Mutating a nanobody against a DUF4911 protein

The target is a bacterial DUF4911 domain-containing protein: MPINETKIYHIKVIRNDISYLRWTIESYDGMAVVSTLDPKAALLEIKVAAGCENIFINLIRSLIQHEHIQIDLGCNIL

The starting nanobody, numbered sequentially along its chain, is: QVQLVESGGGLVQAEGSLRLSCLVSGDLFDFGYLGWYRQAPGKQREFVARIFTAGTIDYADSVRGRFTISKDNSKKTLYLQMGSLQPEDTAVYYCRLDFSDPYWGQGTQVTVSS

Folding the sequences together gives this model.
Amino acid sequence: MPINETKIYHIKVIRNDISYLRWTIESYDGMAVVSTLDPKAALLEIKVAAGCENIFINLIRSLIQHEHIQIDLGCNIL
Amino acid sequence: QVQLVESGGGLVQAEGSLRLSCLVSGDLFDFGYLGWYRQAPGKQREFVARIFTAGTIDYADSVRGRFTISKDNSKKTLYLQMGSLQPEDTAVYYCRLDFSDPYWGQGTQVTVSS
Repeated sequence: MPINETKIYHIKVIRNDISYLRWTIESYDGMAVVSTLDPKAALLEIKVAAGCENIFINLIRSLIQHEHIQIDLGCNIL
Repeated sequence: QVQLVESGGGLVQAEGSLRLSCLVSGDLFDFGYLGWYRQAPGKQREFVARIFTAGTIDYADSVRGRFTISKDNSKKTLYLQMGSLQPEDTAVYYCRLDFSDPYWGQGTQVTVSS
């Protein structure tokens, strides 16, 4: 039964944006936990709570579209 | 919904060149990162090249120095310039866009004769 599991995402950003991304994502109470996998390559692991996946994806879209932050989100980034 | 359409494949002699194009229609071009994969008969699909939104480029070792990936954001088009082609490069080449999930084109055949 894979439902109700934390969903793991990987993102790549520009190094200068790591702190802003962490702060912004973690400001959504209970949505996600951000870990830095490689600070030089700016690779982040985002553990998203079950049921919060759409909120997380929409946040990423908004950051790209409205704040013009360069974010790569995908299953083969690592 | 996104569509990826590859073109530019064909038959070429060894040591020749081809340029592949991938037109991305739909809204995900602005959100995803893009790449090329290939599949030879009887083999698994393999990574060729990838370009991230910030401009970092990865190449498979087998194509480094011979192939160049690029994109034109205004035309929503991904390119693969293939030089010094060898018979081992014969495959169906696929465009791929990644945004959380992967999205694939239908592929374009490249055949390199000796």

Every structure and outcome here reflects how a structure prediction model sees the interface, and none is a laboratory measurement.

Problem: With the starting nanobody as the baseline, what do F31L in CDR1 and S100I in CDR3 do?

Solution: The pair is predicted to be about neutral and is not kept. Like the phenylalanine, L31 rests against target R61, I64 and Q65. I100 retains the backbone hydrogen bond to target L73 and adds packing with I57 and L73. Binder Y33 gains a hydrogen bond to the backbone of target I77, while binder F99 loses target I60, so gains and losses may cancel.

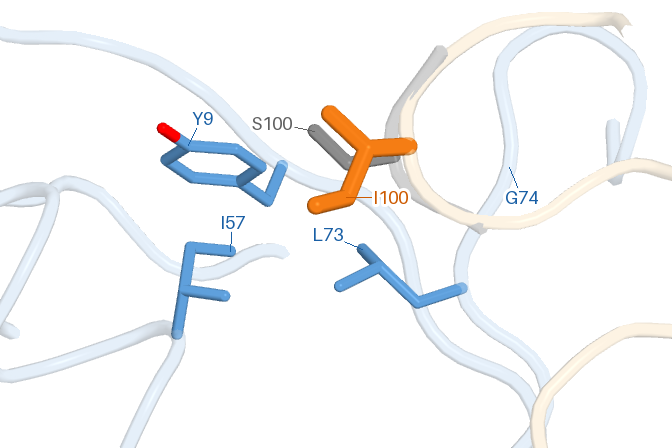
S100I beside target Y9, I57, L73 and G74, with the old side chain gray, the new one orange and target residues blue. Each close-up shows one of several predicted models, with close polar atoms joined by dashes; some don't hold up in repeat predictions, and the text doesn't count them.

Problem: How does R50G in CDR2 affect the nanobody?

Solution: Predicted binding is greatly reduced. R50 only grazes target N76, yet the model cannot confidently place the mutant. So slight a contact does not explain the loss; the arginine may instead support the binder's own structure.

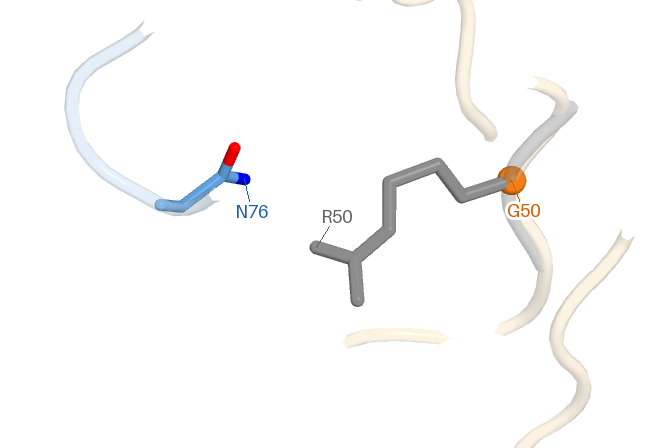
R50G near target N76, overlaid on the baseline pose.

Problem: What follows from combining D27G in CDR1 with T56P in CDR2?

Solution: This mutant is a much poorer predicted binder, with no reliable placement. In the baseline, D27 forms a salt bridge with target R61 and T56 lies against target K12. Glycine removes the charge and proline restricts the backbone, so either could be responsible.

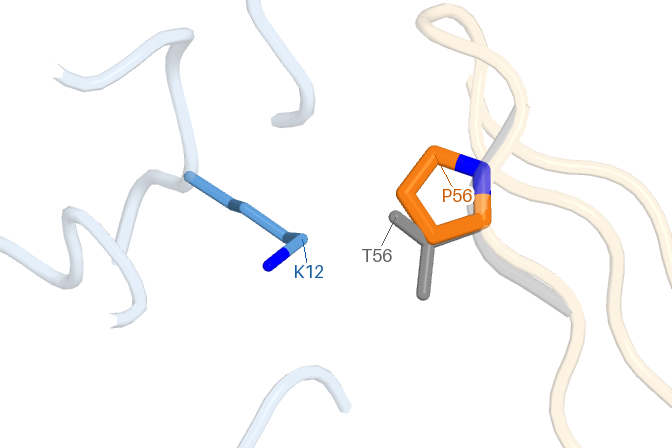
T56P beside target K12, overlaid on the baseline pose.

Problem: What about F52Y in CDR2 with F99G in CDR3?

Solution: By the model, the mutant is far less likely to bind, and its position is uncertain. F52 normally contacts target K12, D72 and I77, while F99 sits among target I57, I60, R61 and L73. Stripping a ring from that largely hydrophobic patch is a plausible cause, though the new hydroxyl at 52 may contribute.

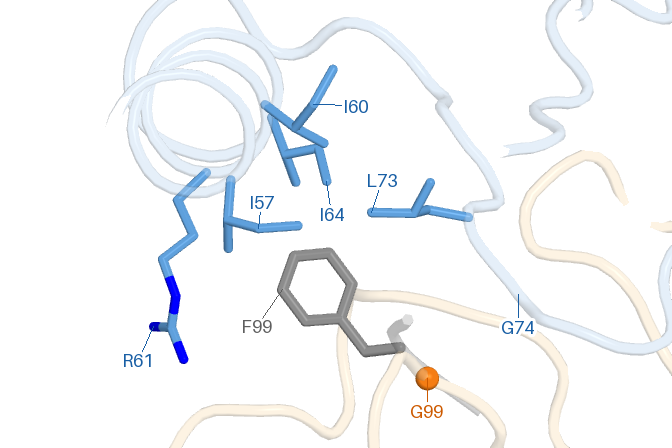
F99G on the baseline pose, among target I57, I60, R61, I64 and L73.

Problem: And if F52Y is paired with its CDR2 neighbor A54L?

Solution: The combination is predicted to be strongly deleterious, and no convincing complex emerges. A54 just brushes target I14, Q70 and D72, where leucine may not fit. Alternatively, tyrosine may upset the packing of F52 against target K12, D72 and I77. Both F52Y mutants fare badly, but neither isolates that mutation.

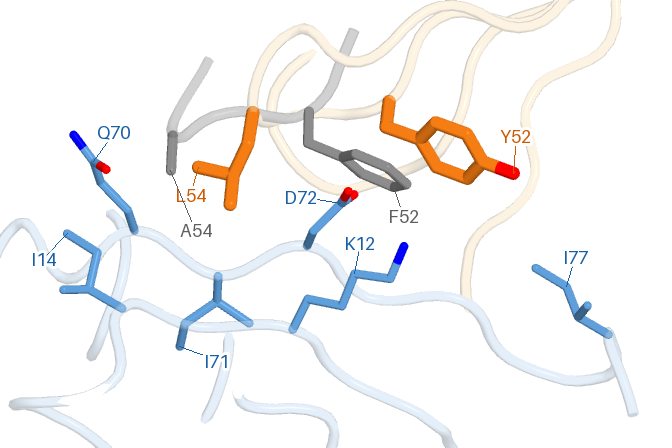
A54L and F52Y with target K12, I14, Q70, D72 and I77.

Problem: How does the baseline respond to Y33K in CDR1 and D98F in CDR3?

Solution: Predicted binding falls sharply, leaving the pose unresolved. Y33 lies against target D72 and I77, whereas D98 only skims target L73 and N76. Lysine could in principle pair with target D72, but it lacks the ring's flat packing surface. A bulky phenylalanine at 98 might also disturb CDR3.

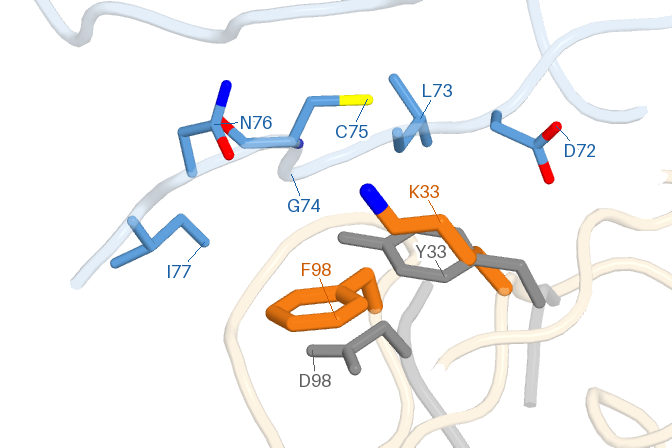
Y33K and D98F along target residues D72 to I77.

Problem: What is the effect of R50E in CDR2 together with F99N in CDR3?

Solution: The model finds this mutant much less likely to bind and cannot settle its placement. Asparagine is small and polar, probably a poor substitute for F99 against target I57, I60, R61 and L73. The charge reversal at binder position 50, near target N76, may also matter.

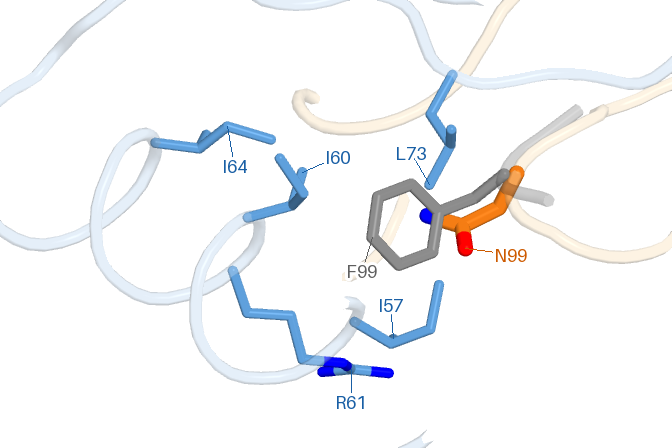
F99N on the baseline pose, facing target I57, I60, R61, I64 and L73.

Problem: What does Y33E in CDR1 do alone?

Solution: It makes a far poorer predicted binder, with no dependable pose. Here the loss can be assigned to position 33. Glutamate gives up the ring that meets target D72 and I77 and would bring a negative charge near D72, which suggests both lost packing and repulsion.

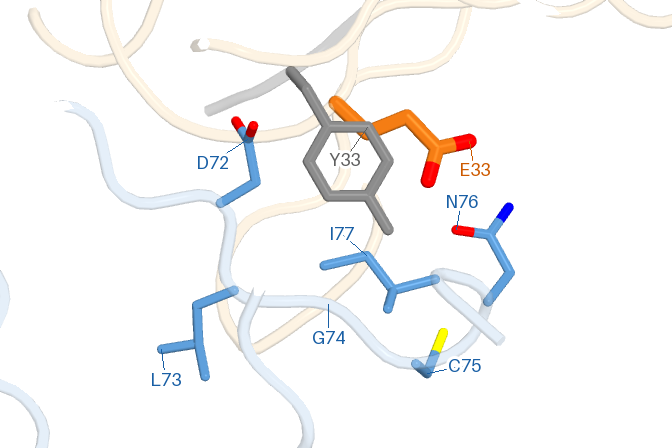
Y33E overlaid on the baseline pose, along target residues D72 to I77.

Problem: What happens with R50K in CDR2 and R96K in CDR3?

Solution: Predicted binding is reduced. Both arginines lightly touch target N76. Afterward, K50 hydrogen bonds to the backbone of target I77 and K96 makes no consistent contact. These changes do not readily explain the decline, but since charge is preserved, arginine's shape may matter at one or both sites.

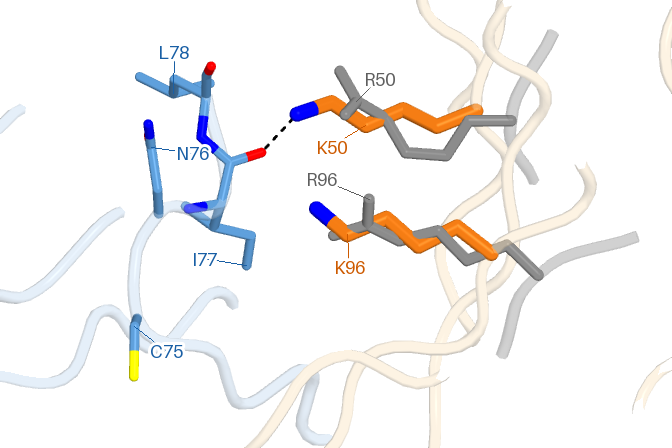
R50K and R96K near target C75, N76, I77 and L78.

Problem: How does a CDR3 carrying S100P and P102D fare?

Solution: These mutations are predicted to be highly deleterious, and the binding geometry becomes uncertain. S100 shares a backbone hydrogen bond with target L73, while P102 has no lasting contact. Proline lacks an amide hydrogen and limits backbone angles, so it may break the pairing at 100. Removing it from 102 could also reshape the loop.

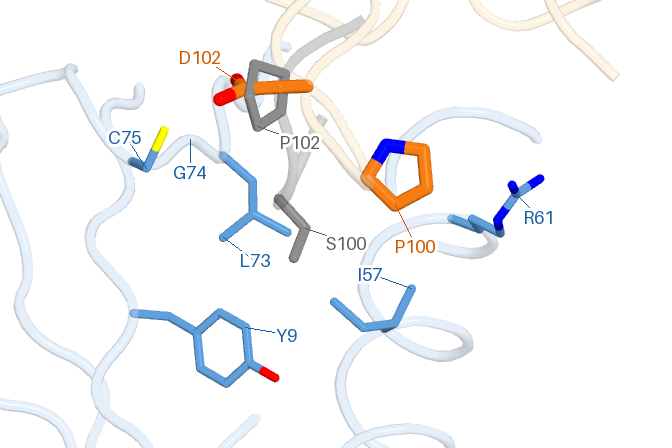
S100P and P102D on the baseline pose, with target Y9, I57, R61, L73 and C75.

Problem: What comes of T53E in CDR2 plus F99Y in CDR3?

Solution: Binding is far less likely, by the model, which offers no trustworthy arrangement. T53 both hydrogen bonds to and rests against target D72, which a glutamate could repel. Tyrosine at 99 may meanwhile push a hydroxyl into the patch around target I57, I60 and L73. The two effects cannot be separated.

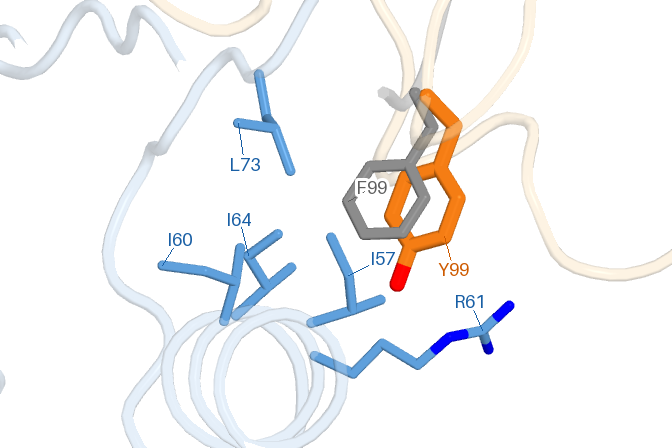
F99Y overlaid on the baseline pose, among target I57, I60, R61, I64 and L73.

Problem: What do L28N in CDR1 and F99L in CDR3 do together?

Solution: They greatly reduce predicted binding, and the mutant cannot be placed with confidence. L28 only grazes target R61, whereas F99 nestles against target I57, I60, R61 and L73. Leucine is hydrophobic but may not fill the ring's space, although L28N could also unsettle CDR1.

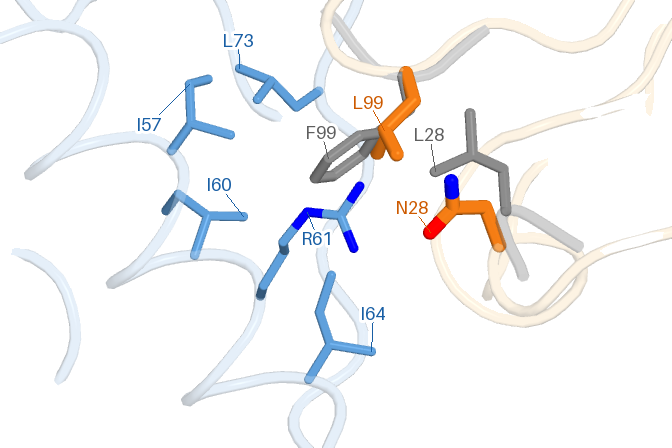
F99L and L28N on the baseline pose, with target I57, I60, R61, I64 and L73.

Problem: How does the single CDR1 mutation F31H turn out?

Solution: The mutant is a much poorer predicted binder, lacking a clear pose. F31 leans on the target helix at R61, I64 and Q65. Leucine keeps those contacts in the neutral F31L and S100I mutant, whereas histidine is aromatic but more polar. Hydrophobicity therefore seems to matter more here than a ring.

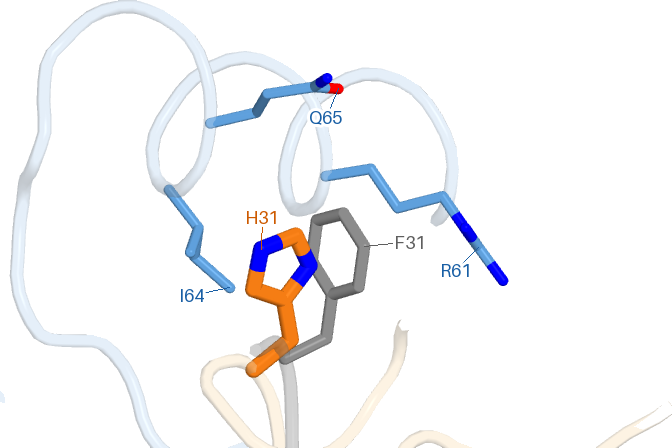
F31H overlaid on the baseline pose, beside target R61, I64 and Q65.

Problem: What is the effect of T53S in CDR2 with S100G in CDR3?

Solution: Predicted binding is improved, and this mutant replaces the starting nanobody as the baseline. S53 keeps the hydrogen bonds to target D72 but loses the packing there, and binder F52 loses contact with target I77. G100 now pairs its backbone with target C75 as well as L73. Glycine's flexibility may permit this extended pairing, though neither mutation is tested alone.

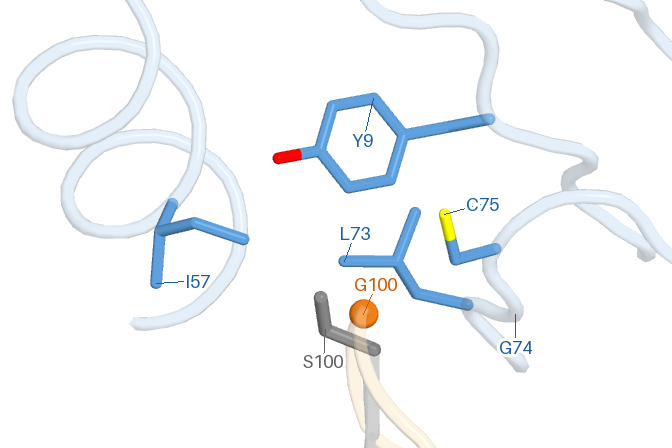
S100G with target Y9, I57, L73, G74 and C75.

Problem: On this baseline, what do D27T in CDR1 and D98P in CDR3 do?

Solution: The pair is predicted to be strongly deleterious, with no reliable complex, and is not kept. Threonine cannot reproduce the salt bridge from D27 to target R61. D98 only brushes target L73, but proline there could distort the loop that presents binder F99 and G100.

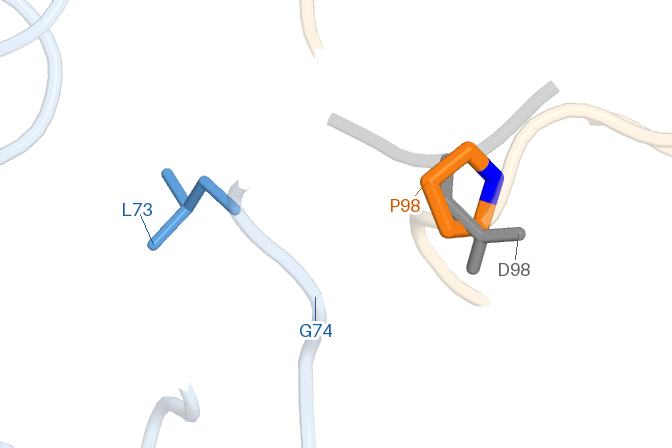
D98P on the baseline pose, near target L73 and G74.

Problem: What happens with S53L in CDR2?

Solution: The mutation is predicted to be beneficial and joins the baseline. Leucine gives up the side-chain hydrogen bond to target D72 but packs against that residue, and backbone hydrogen bonding now reaches target Q70 as well as D72. Binder F52 also regains target I77. Packing and backbone bonding appear to outweigh a hydroxyl here.

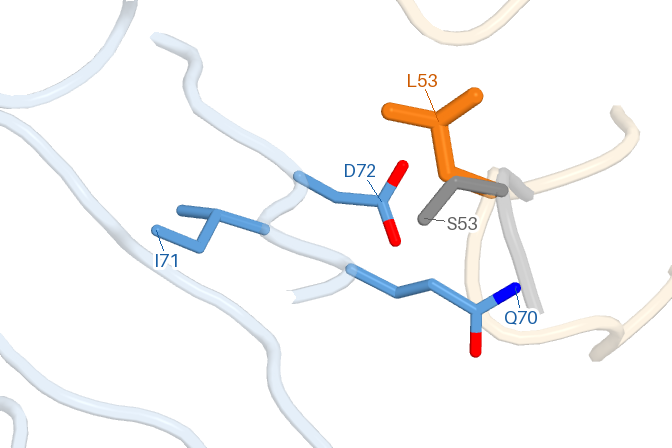
S53L with target Q70, I71 and D72.

The best design overall carries T53L and S100G relative to the start: QVQLVESGGGLVQAEGSLRLSCLVSGDLFDFGYLGWYRQAPGKQREFVARIFLAGTIDYADSVRGRFTISKDNSKKTLYLQMGSLQPEDTAVYYCRLDFGDPYWGQGTQVTVSS

It is a far better predicted binder than the starting nanobody, although confidence in its modelled interface is only moderate.

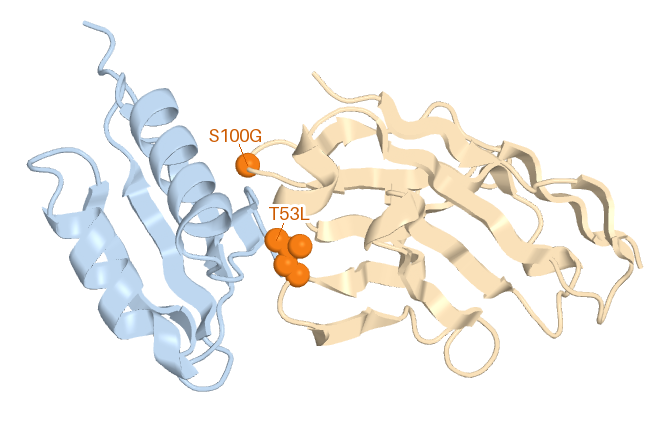
The final complex, with the target pale blue, the binder pale orange and side chains that differ from the start as orange spheres.

The predictions favor a binder that covers the target's hydrophobic helical face and hydrogen bonds along its Q70 to C75 stretch. On the helix side, they favor phenylalanine at binder position 99, against target I57, I60, R61 and nearby L73, and a hydrophobic residue at 31. Binder Y33 and F52 supply aromatic packing around target D72 and I77. Leucine at 53 and glycine at 100 accompany the most extensive backbone bonding, though only the leucine's benefit is isolated. Acidic binder residues complete the final interface, with D27 pairing with target R61 and the untested D101 with target K7.

The predictions disfavor histidine at binder position 31, glutamate at 33 and glycine at 50, even though R50 scarcely meets the target. With less certainty, because the evidence comes from paired mutations, they also argue against replacing F99, F52 or D27, and against proline at 56, 98 or 100.